# Side-chain replacements in a minibinder against BLOC-1 subunit 7

The target was subunit 7 of biogenesis of lysosome-related organelles complex 1 (BLOC-1), from a bony vertebrate. Its site lay along helices that mix aliphatic side chains with polar and charged ones. The binder was a two-helix design of 65 residues.

Target sequence: LAAGPAGPGSARDLFAEGLLEFLRPAVRQLDSHVHAVRVNLRELCRINEDQRVALDLDPYVKKLLNARRRVVLVNNILQNAQERLRRLNHSVAKETVRRKALLDSGGAYPQGSPSK

Starting binder: SEEGEPISSETIEKMLDEIVEKAEEALEKLQEAAKEGDFDGMEEALSELIANAGEAMSIIDALFN

Backbone model:
Amino acid sequence: LAAGPAGPGSARDLFAEGLLEFLRPAVRQLDSHVHAVRVNLRELCRINEDQRVALDLDPYVKKLLNARRRVVLVNNILQNAQERLRRLNHSVAKETVRRKALLDSGGAYPQGSPSK
Amino acid sequence: SEEGEPISSETIEKMLDEIVEKAEEALEKLQEAAKEGDFDGMEEALSELIANAGEAMSIIDALFN
């Protein structure tokens, strides 16, 4: 809901903005690493078509391995962010149910009351 | 993949292009969901990015077989 920042909604807005600013460069890094793979693959295909060139392929293999490692790092960042998002969403949902139960029971705000 | 037949470089380049396009699209979805406070949409966009990264790793692995 877009009703100004208060309680759980404000925490979700803060997390969403922080997550976006954190993930934007991670997506840019993913794009860059995929591009590096594309460039490296094009060079390998050109070398393969020119069978007369005795060329050391070790630098190209190292670039591919590095690109793969970088993609793994981005993927770990994304999975950690997804887990944190799920935990926040669970906490907000749980608090929403608890506050609704308090309102239904007469408007008092006792801490620790079980919700239905 | 695992079978031993080589994948053409043209096919691999096309697959990598799709990964970049899908990553940009998922980032746009993430931005829109964050702006709306739509956590379900944010999680969906993250799942797409995670799947994209996994596919990229699989494509790179195929180059070493």
């Amino acid at each position: 809901l877009a009703a100004g920042p208060a309680g759980p909604g404000s925490a979700r807005d803060l997390f969403a903005e922080g997550l976006l600013e954190f993930l934007r460069p991670a997506v840019r890094q993913l794009d860059s690493h995929v591009h590096a793979v594309r460039v490296n693959l094009r060079e390998l295909c050109r070398i393969n078509e020119d069978q007369r060139v005795a060329l050391d392929l070790d630098p190209y293999v190292k670039k591919l391995l590095n690109a793969r490692r970088r993609v793994v790092l981005v993927n770990n960042i994304l999975q950690n962010a997804q887990e944190r998002l799920r935990r926040l969403n669970h906490s907000v949902a749980k608090e929403t149910v608890r506050r609704k139960a308090l309102l239904d029971s007469g408007g008092a705000y006792p801490q620790g009351s079980p919700s239905k | 993949s695992e079978e031993g037949e080589p994948i053409s470089s043209e096919t691999i380049e096309k697959m990598l292009d799709e990964i970049v396009e899908k990553a940009e699209e998922a980032l746009e979805k993430l931005q829109e969901a964050a702006k709306e406070g739509d956590f379900d949409g944010m999680e969906e966009a993250l799942s797409e990015l995670i799947a994209n990264a996994g596919e990229a790793m699989s494509i790179i692995d195929a180059l070493f077989n």

All structures and outcomes here were computed, with each verdict resting on a predicted interface and none on an experiment.

## Trial 1: E13R and F64Y

Predicted affinity fell with E13R in the binder's first helix and F64Y at the end of its second. One reversed a charge and the other added a hydroxyl to an aromatic ring. Neither this variant nor the start could be placed reliably on the target, so contacts offered no explanation. The start was kept.

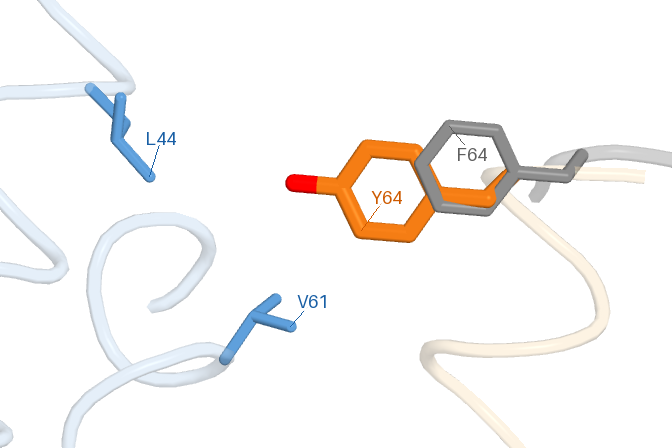
F64Y near target Leu44 and Val61, with the old binder laid onto the new pose (old side chain gray, new one orange, target residues blue). Throughout, dashed lines are the polar contacts of just the one model drawn; the description keeps to bonds found in a majority of the models.

## Trial 2: S9P and F64M

With S9P and F64M, predicted affinity rose sharply. The binder now had a defined position: its Pro9, early in the first helix, rested against target Cys45, and its Met64 lay on target Leu64 and Leu65. Proline can suit the start of a helix, and flexible methionine can adapt to leucines, so either may have helped. Both were carried forward.

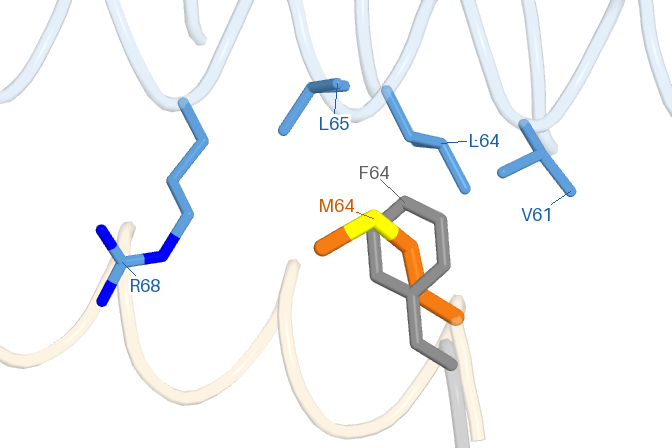
F64M with target Val61, Leu64, Leu65 and Arg68.

## Trial 3: L46I and I60Y

The second-helix replacements L46I and I60Y sent predicted affinity far below that of the best design so far. Binder position 46 kept target Leu23 and Gln82 but lost Ala81, while position 60 exchanged target Leu64 for Val71. Altered branching or a bulky ring may have spoiled the fit.

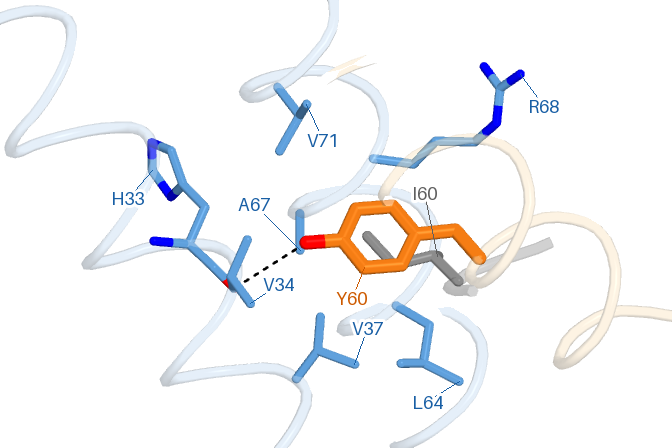
I60Y among target Val37, Leu64, Ala67, Arg68 and Val71.

## Trial 4: S47Q and D61Q

A large fall in predicted affinity followed S47Q and D61Q. On the binder's second helix, Ser47 had hydrogen-bonded to target Gln82, and Asp61 had formed a salt bridge with target Arg68. The variant's placement was uncertain, but lengthening the first side chain or neutralizing the second could have disrupted these pairings.

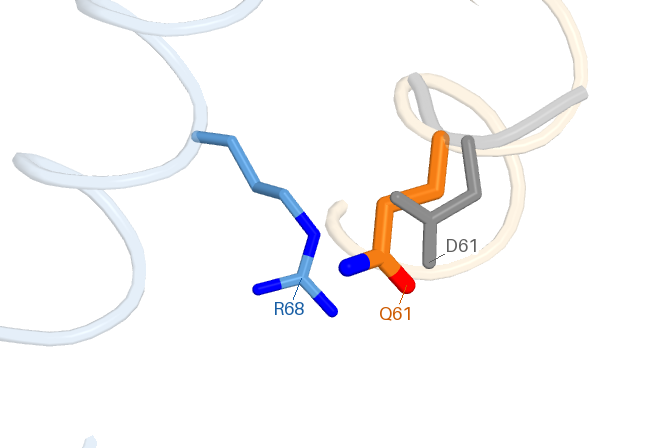
D61Q beside target Arg68, with the variant laid onto the earlier design's pose.

## Trial 5: M57K

On its own, M57K lowered predicted affinity. Binder Met57, in the second helix, had nestled among target Arg68, Val71, Val72 and Asn75. Lysine kept only Arg68 and Val72 and put its positive charge near the arginine's, so repulsion and poorer packing were likely causes. Binder Leu46 also lost target Leu23.

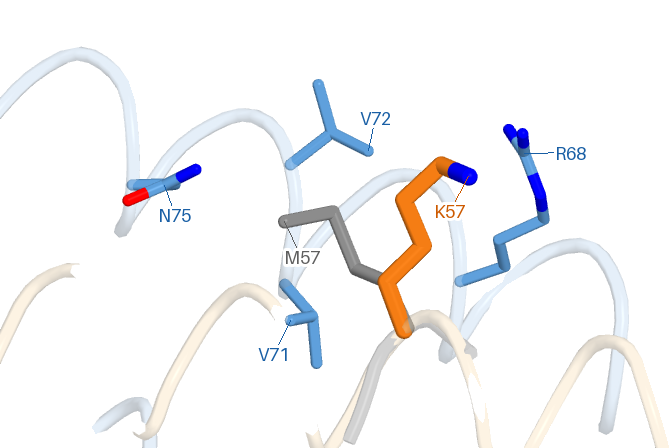
M57K with target Arg68, Val71, Val72 and Asn75.

## Trial 6: L16R and G37D

Predicted affinity dropped steeply with L16R and G37D, and no dependable complex emerged. Binder Leu16, in the first helix, had lain against target Val34, Val37 and Arg38, a setting probably hostile to another arginine. Gly37 in the binder's loop had only grazed target Arg12 and Asp13, though replacing it might have strained the turn.

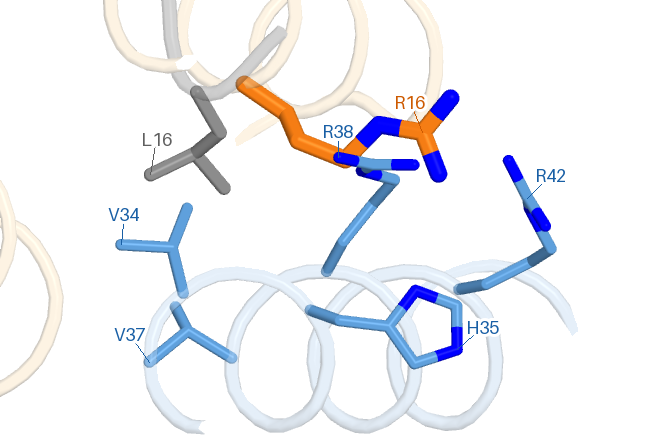
L16R near target Val34, Val37 and Arg38, with the variant laid onto the earlier design's pose.

## Trial 7: Q31L and E43D

Together, Q31L and E43D raised predicted affinity. In the binder's first helix, position 31 still met target Leu20, now with a matching nonpolar side chain. In the second, Asp43 preserved the salt bridge to target Arg86 and hydrogen-bonded with Gln82, which glutamate had merely leaned on.

Elsewhere, binder Met42 gained target Leu85, binder Leu30 lost target Leu23, and binder Phe39 lost target Arg12 and Phe15. The two replacements' effects could not be separated, and both were retained.

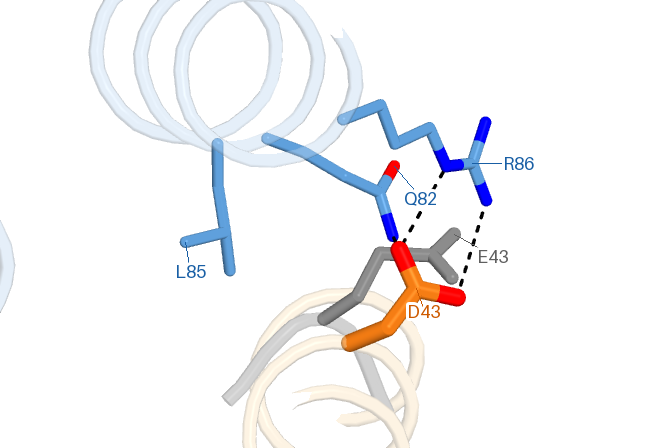
E43D with target Gln82, Leu85 and Arg86.

## Trial 8: I50W and L63Y

The pair I50W and L63Y cut predicted affinity heavily. Along the binder's second helix, Ile50 had fitted against target Leu78, Gln79 and Gln82, and Leu63 against target Leu64. One or both aromatic rings may have been too large, although the variant docked too uncertainly to tell.

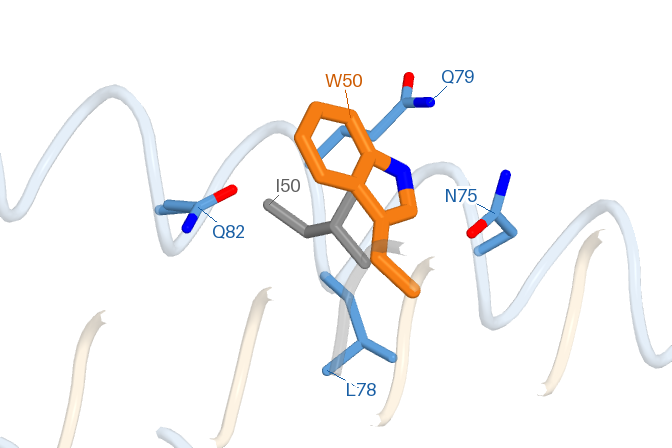
I50W with target Asn75, Leu78, Gln79 and Gln82.

## Trial 9: A34T and N52D

After A34T and N52D, predicted affinity was far lower. Binder Ala34, late in the first helix, had touched target Ala16, and threonine also reached Glu17 and Leu20. Binder position 52 had no lasting target partner in either form. Binder Phe39 and Leu46 regained target Arg12 and Leu23, respectively, while binder Leu27 lost target Arg24. These contacts did not explain so large a fall.

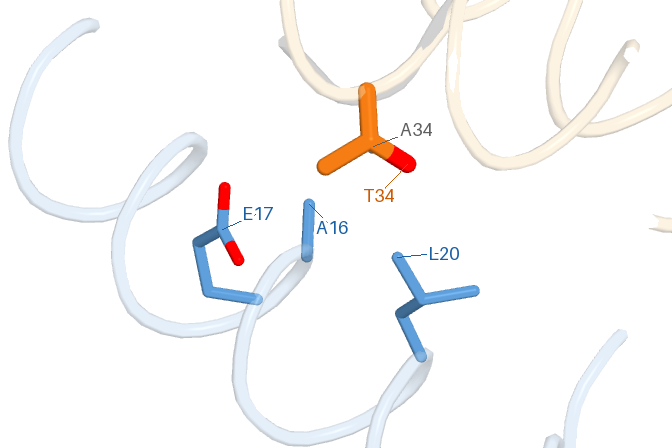
A34T with target Ala16, Glu17 and Leu20.

## Trial 10: F39L and M57D

Combining F39L with M57D brought a steep fall in predicted affinity and left the binder's position unresolved. Binder Phe39, early in the second helix, had covered target Leu85, Arg86 and Asn89, which the smaller leucine might do less well. Aspartate at binder position 57 could in principle complement target Arg68, but was probably a poor neighbor for Val71 and Val72.

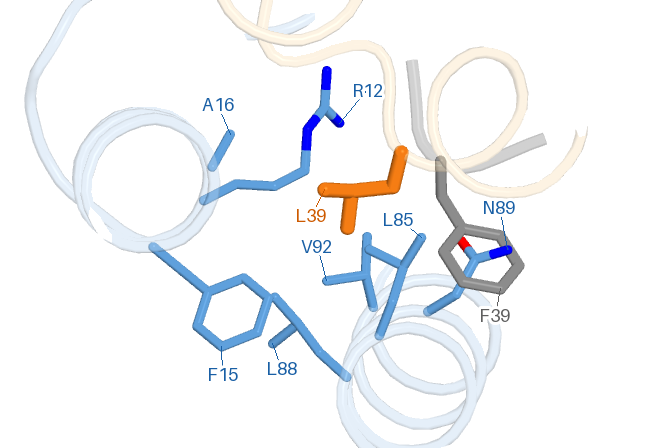
F39L near target Phe15, Leu85, Leu88 and Asn89.

## Trial 11: L27F and D61Q

Predicted affinity fell a long way with L27F and D61Q. In the binder's first helix, Phe27 added target Leu20 and Leu23 to the existing contacts with Arg24 and Val27. Binder Gln61 made a hydrogen bond to target Arg68 in place of the salt bridge, and binder Met57 lost touch with that arginine. As in trial 4, losing the charge pair was a plausible cause, but it was not isolated.

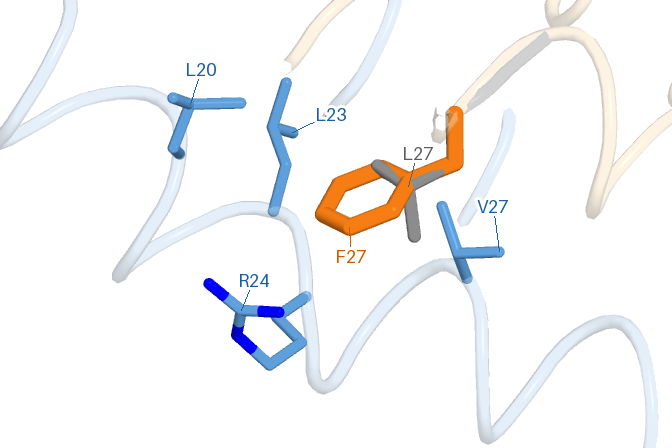
L27F with target Leu20, Leu23, Arg24 and Val27.

## Trial 12: M57K

M57K, now in a binder carrying Leu31 and Asp43, again reduced predicted affinity. Lysine once more gave up target Val71 and Asn75 and sat near the like charge of Arg68. A new contact between binder Leu46 and target Leu85 did not compensate.

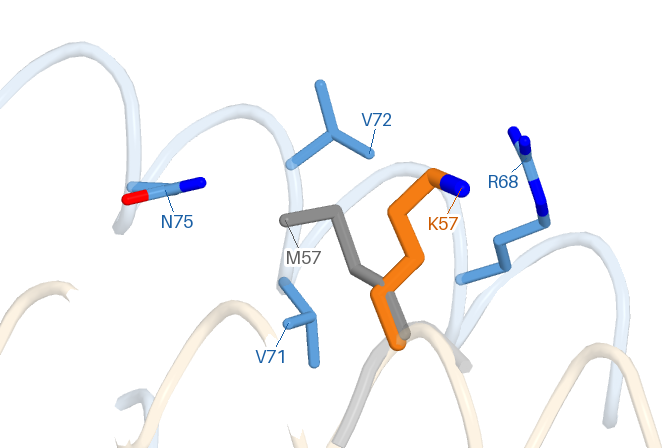
M57K beside target Arg68, Val71, Val72 and Asn75.

## Trial 13: P9Y and M57K

When P9Y accompanied M57K, predicted affinity fell sharply. Binder Lys57 behaved as before, while Tyr9 reached target Leu41 as well as Cys45. The fall exceeded that from M57K alone in the same design, suggesting that tyrosine added a cost despite its wider contact, perhaps because proline better suited the helix start.

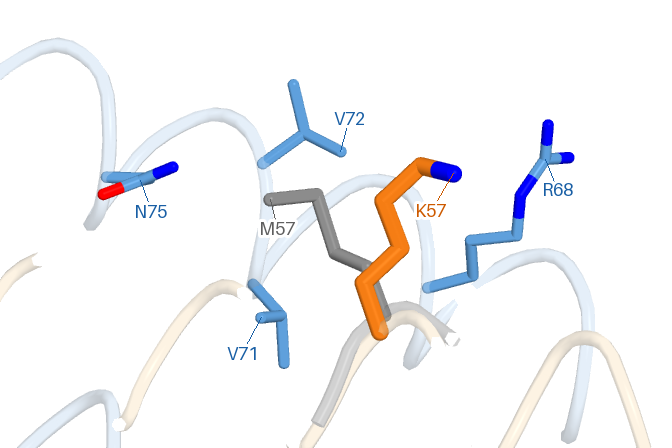
M57K among target Arg68, Val71, Val72 and Asn75.

## Trial 14: I50E and M64L

I50E with M64L greatly lowered predicted affinity, and the modelled arrangement became unreliable. Glutamate introduced a charge where binder Ile50 had met target Leu78, Gln79 and Gln82. Leucine kept binder position 64 nonpolar, but may have fitted target Leu64 and Leu65 less readily than methionine.

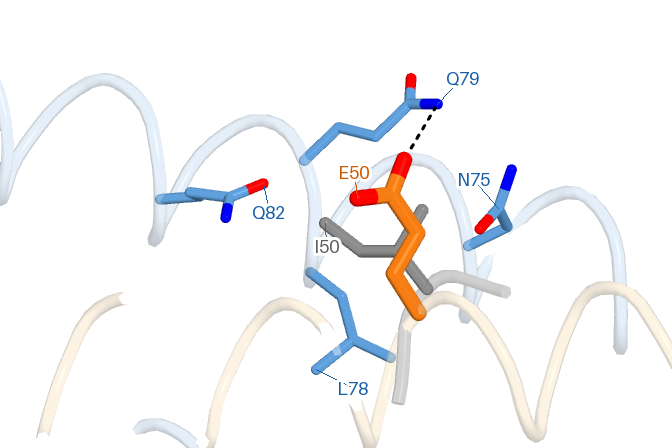
I50E with target Asn75, Leu78, Gln79 and Gln82.

## Trial 15: A23N

Predicted affinity rose with the single replacement A23N. Binder Ala23, midway along the first helix, had scarcely reached target Val27, Leu30 and Asp31. Asparagine settled against Val27 and hydrogen-bonded to Asp31, so its extra length and amide probably filled an underused spot. Binder Glu13 also gained contact with target Arg38. This became the best design so far.

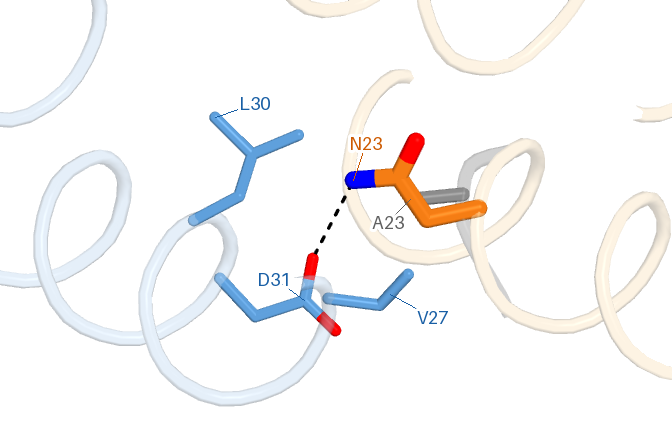
A23N with target Val27, Leu30 and Asp31.

## Trial 16: A34S and I60Y

With A34S and I60Y, predicted affinity declined. Binder Ser34 only brushed target Ala16, where alanine had sat closely, and binder Tyr60 lost target Leu64, as in trial 3. Binder Met42 gained target Ala16, while binder Leu16 lost target Val37. Looser nonpolar packing at either replaced position could have been responsible.

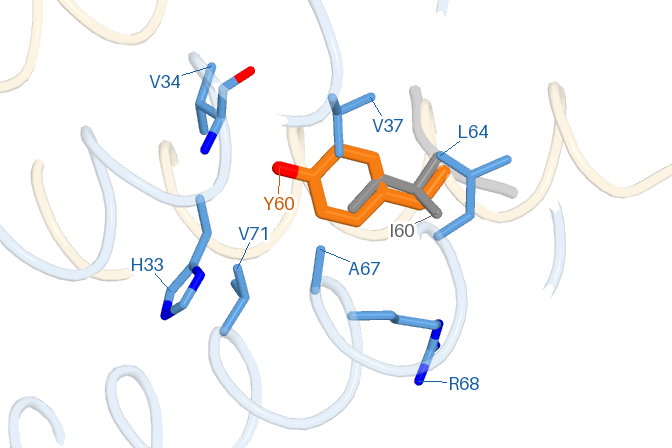
I60Y near target Val37, Leu64, Ala67 and Arg68.

## Trial 17: L16N and L31F

L16N and L31F left predicted affinity below that of the best design so far. Binder Asn16 still touched target Val34 and hydrogen-bonded to its backbone, but lost Val37 and Arg38. Binder Phe31 spread from target Leu20 onto Ala16 and Glu17.

Nearby, binder Lys35 gained target Ala16, while binder Asp17 and Leu30 lost their packing against target Arg38 and Leu20, respectively. The lost packing may have outweighed the additions.

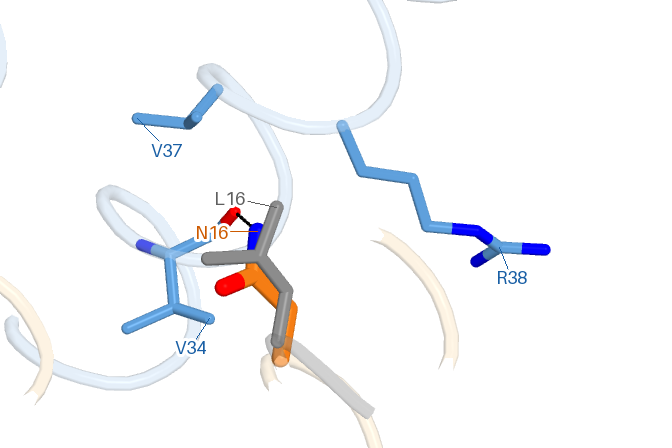
L16N with target Val34, Val37 and Arg38.

## The resulting design and the target's preferences

The best design overall came from trial 15. It carried S9P, A23N, Q31L, E43D and F64M, and had a confidently modelled interface with predicted affinity far above that of the start.

Final binder: SEEGEPISPETIEKMLDEIVEKNEEALEKLLEAAKEGDFDGMDEALSELIANAGEAMSIIDALMN

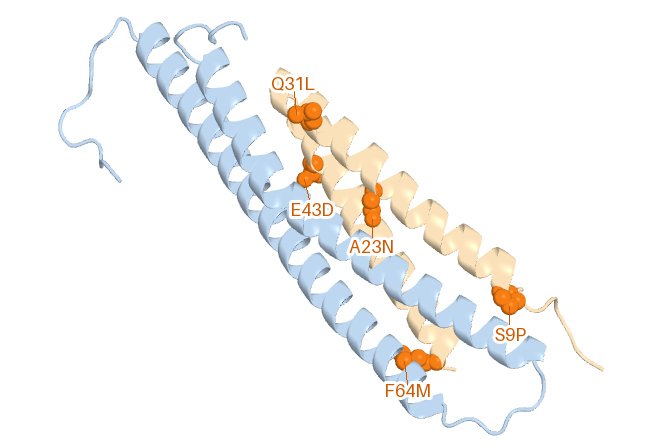
The final complex, with the target pale blue, the binder pale orange and side chains that differ from the start as orange spheres.

The predictions favored a nonpolar face spanning both binder helices: Pro9, Leu16, Leu27, Leu31 and a small Ala34 on the first, and Phe39, Leu46, Ile50, Met57, Ile60 and Met64 on the second. They also favored short polar side chains with matching partners: binder Asn23 with target Asp31, binder Asp43 with target Gln82 and Arg86, binder Ser47 with target Gln82, and binder Asp61 with target Arg68. The evidence was most direct for binder Asn23 and Met57, the only positions changed alone.

The predictions disfavored a positive charge at binder position 57, beside target Arg68. Paired replacements also argued, less specifically, against charged or polar side chains at binder positions 16 and 50, against neutralizing Asp61, and against aromatic rings at positions 9, 27, 50, 60 and 63, even where a ring reached more of the target.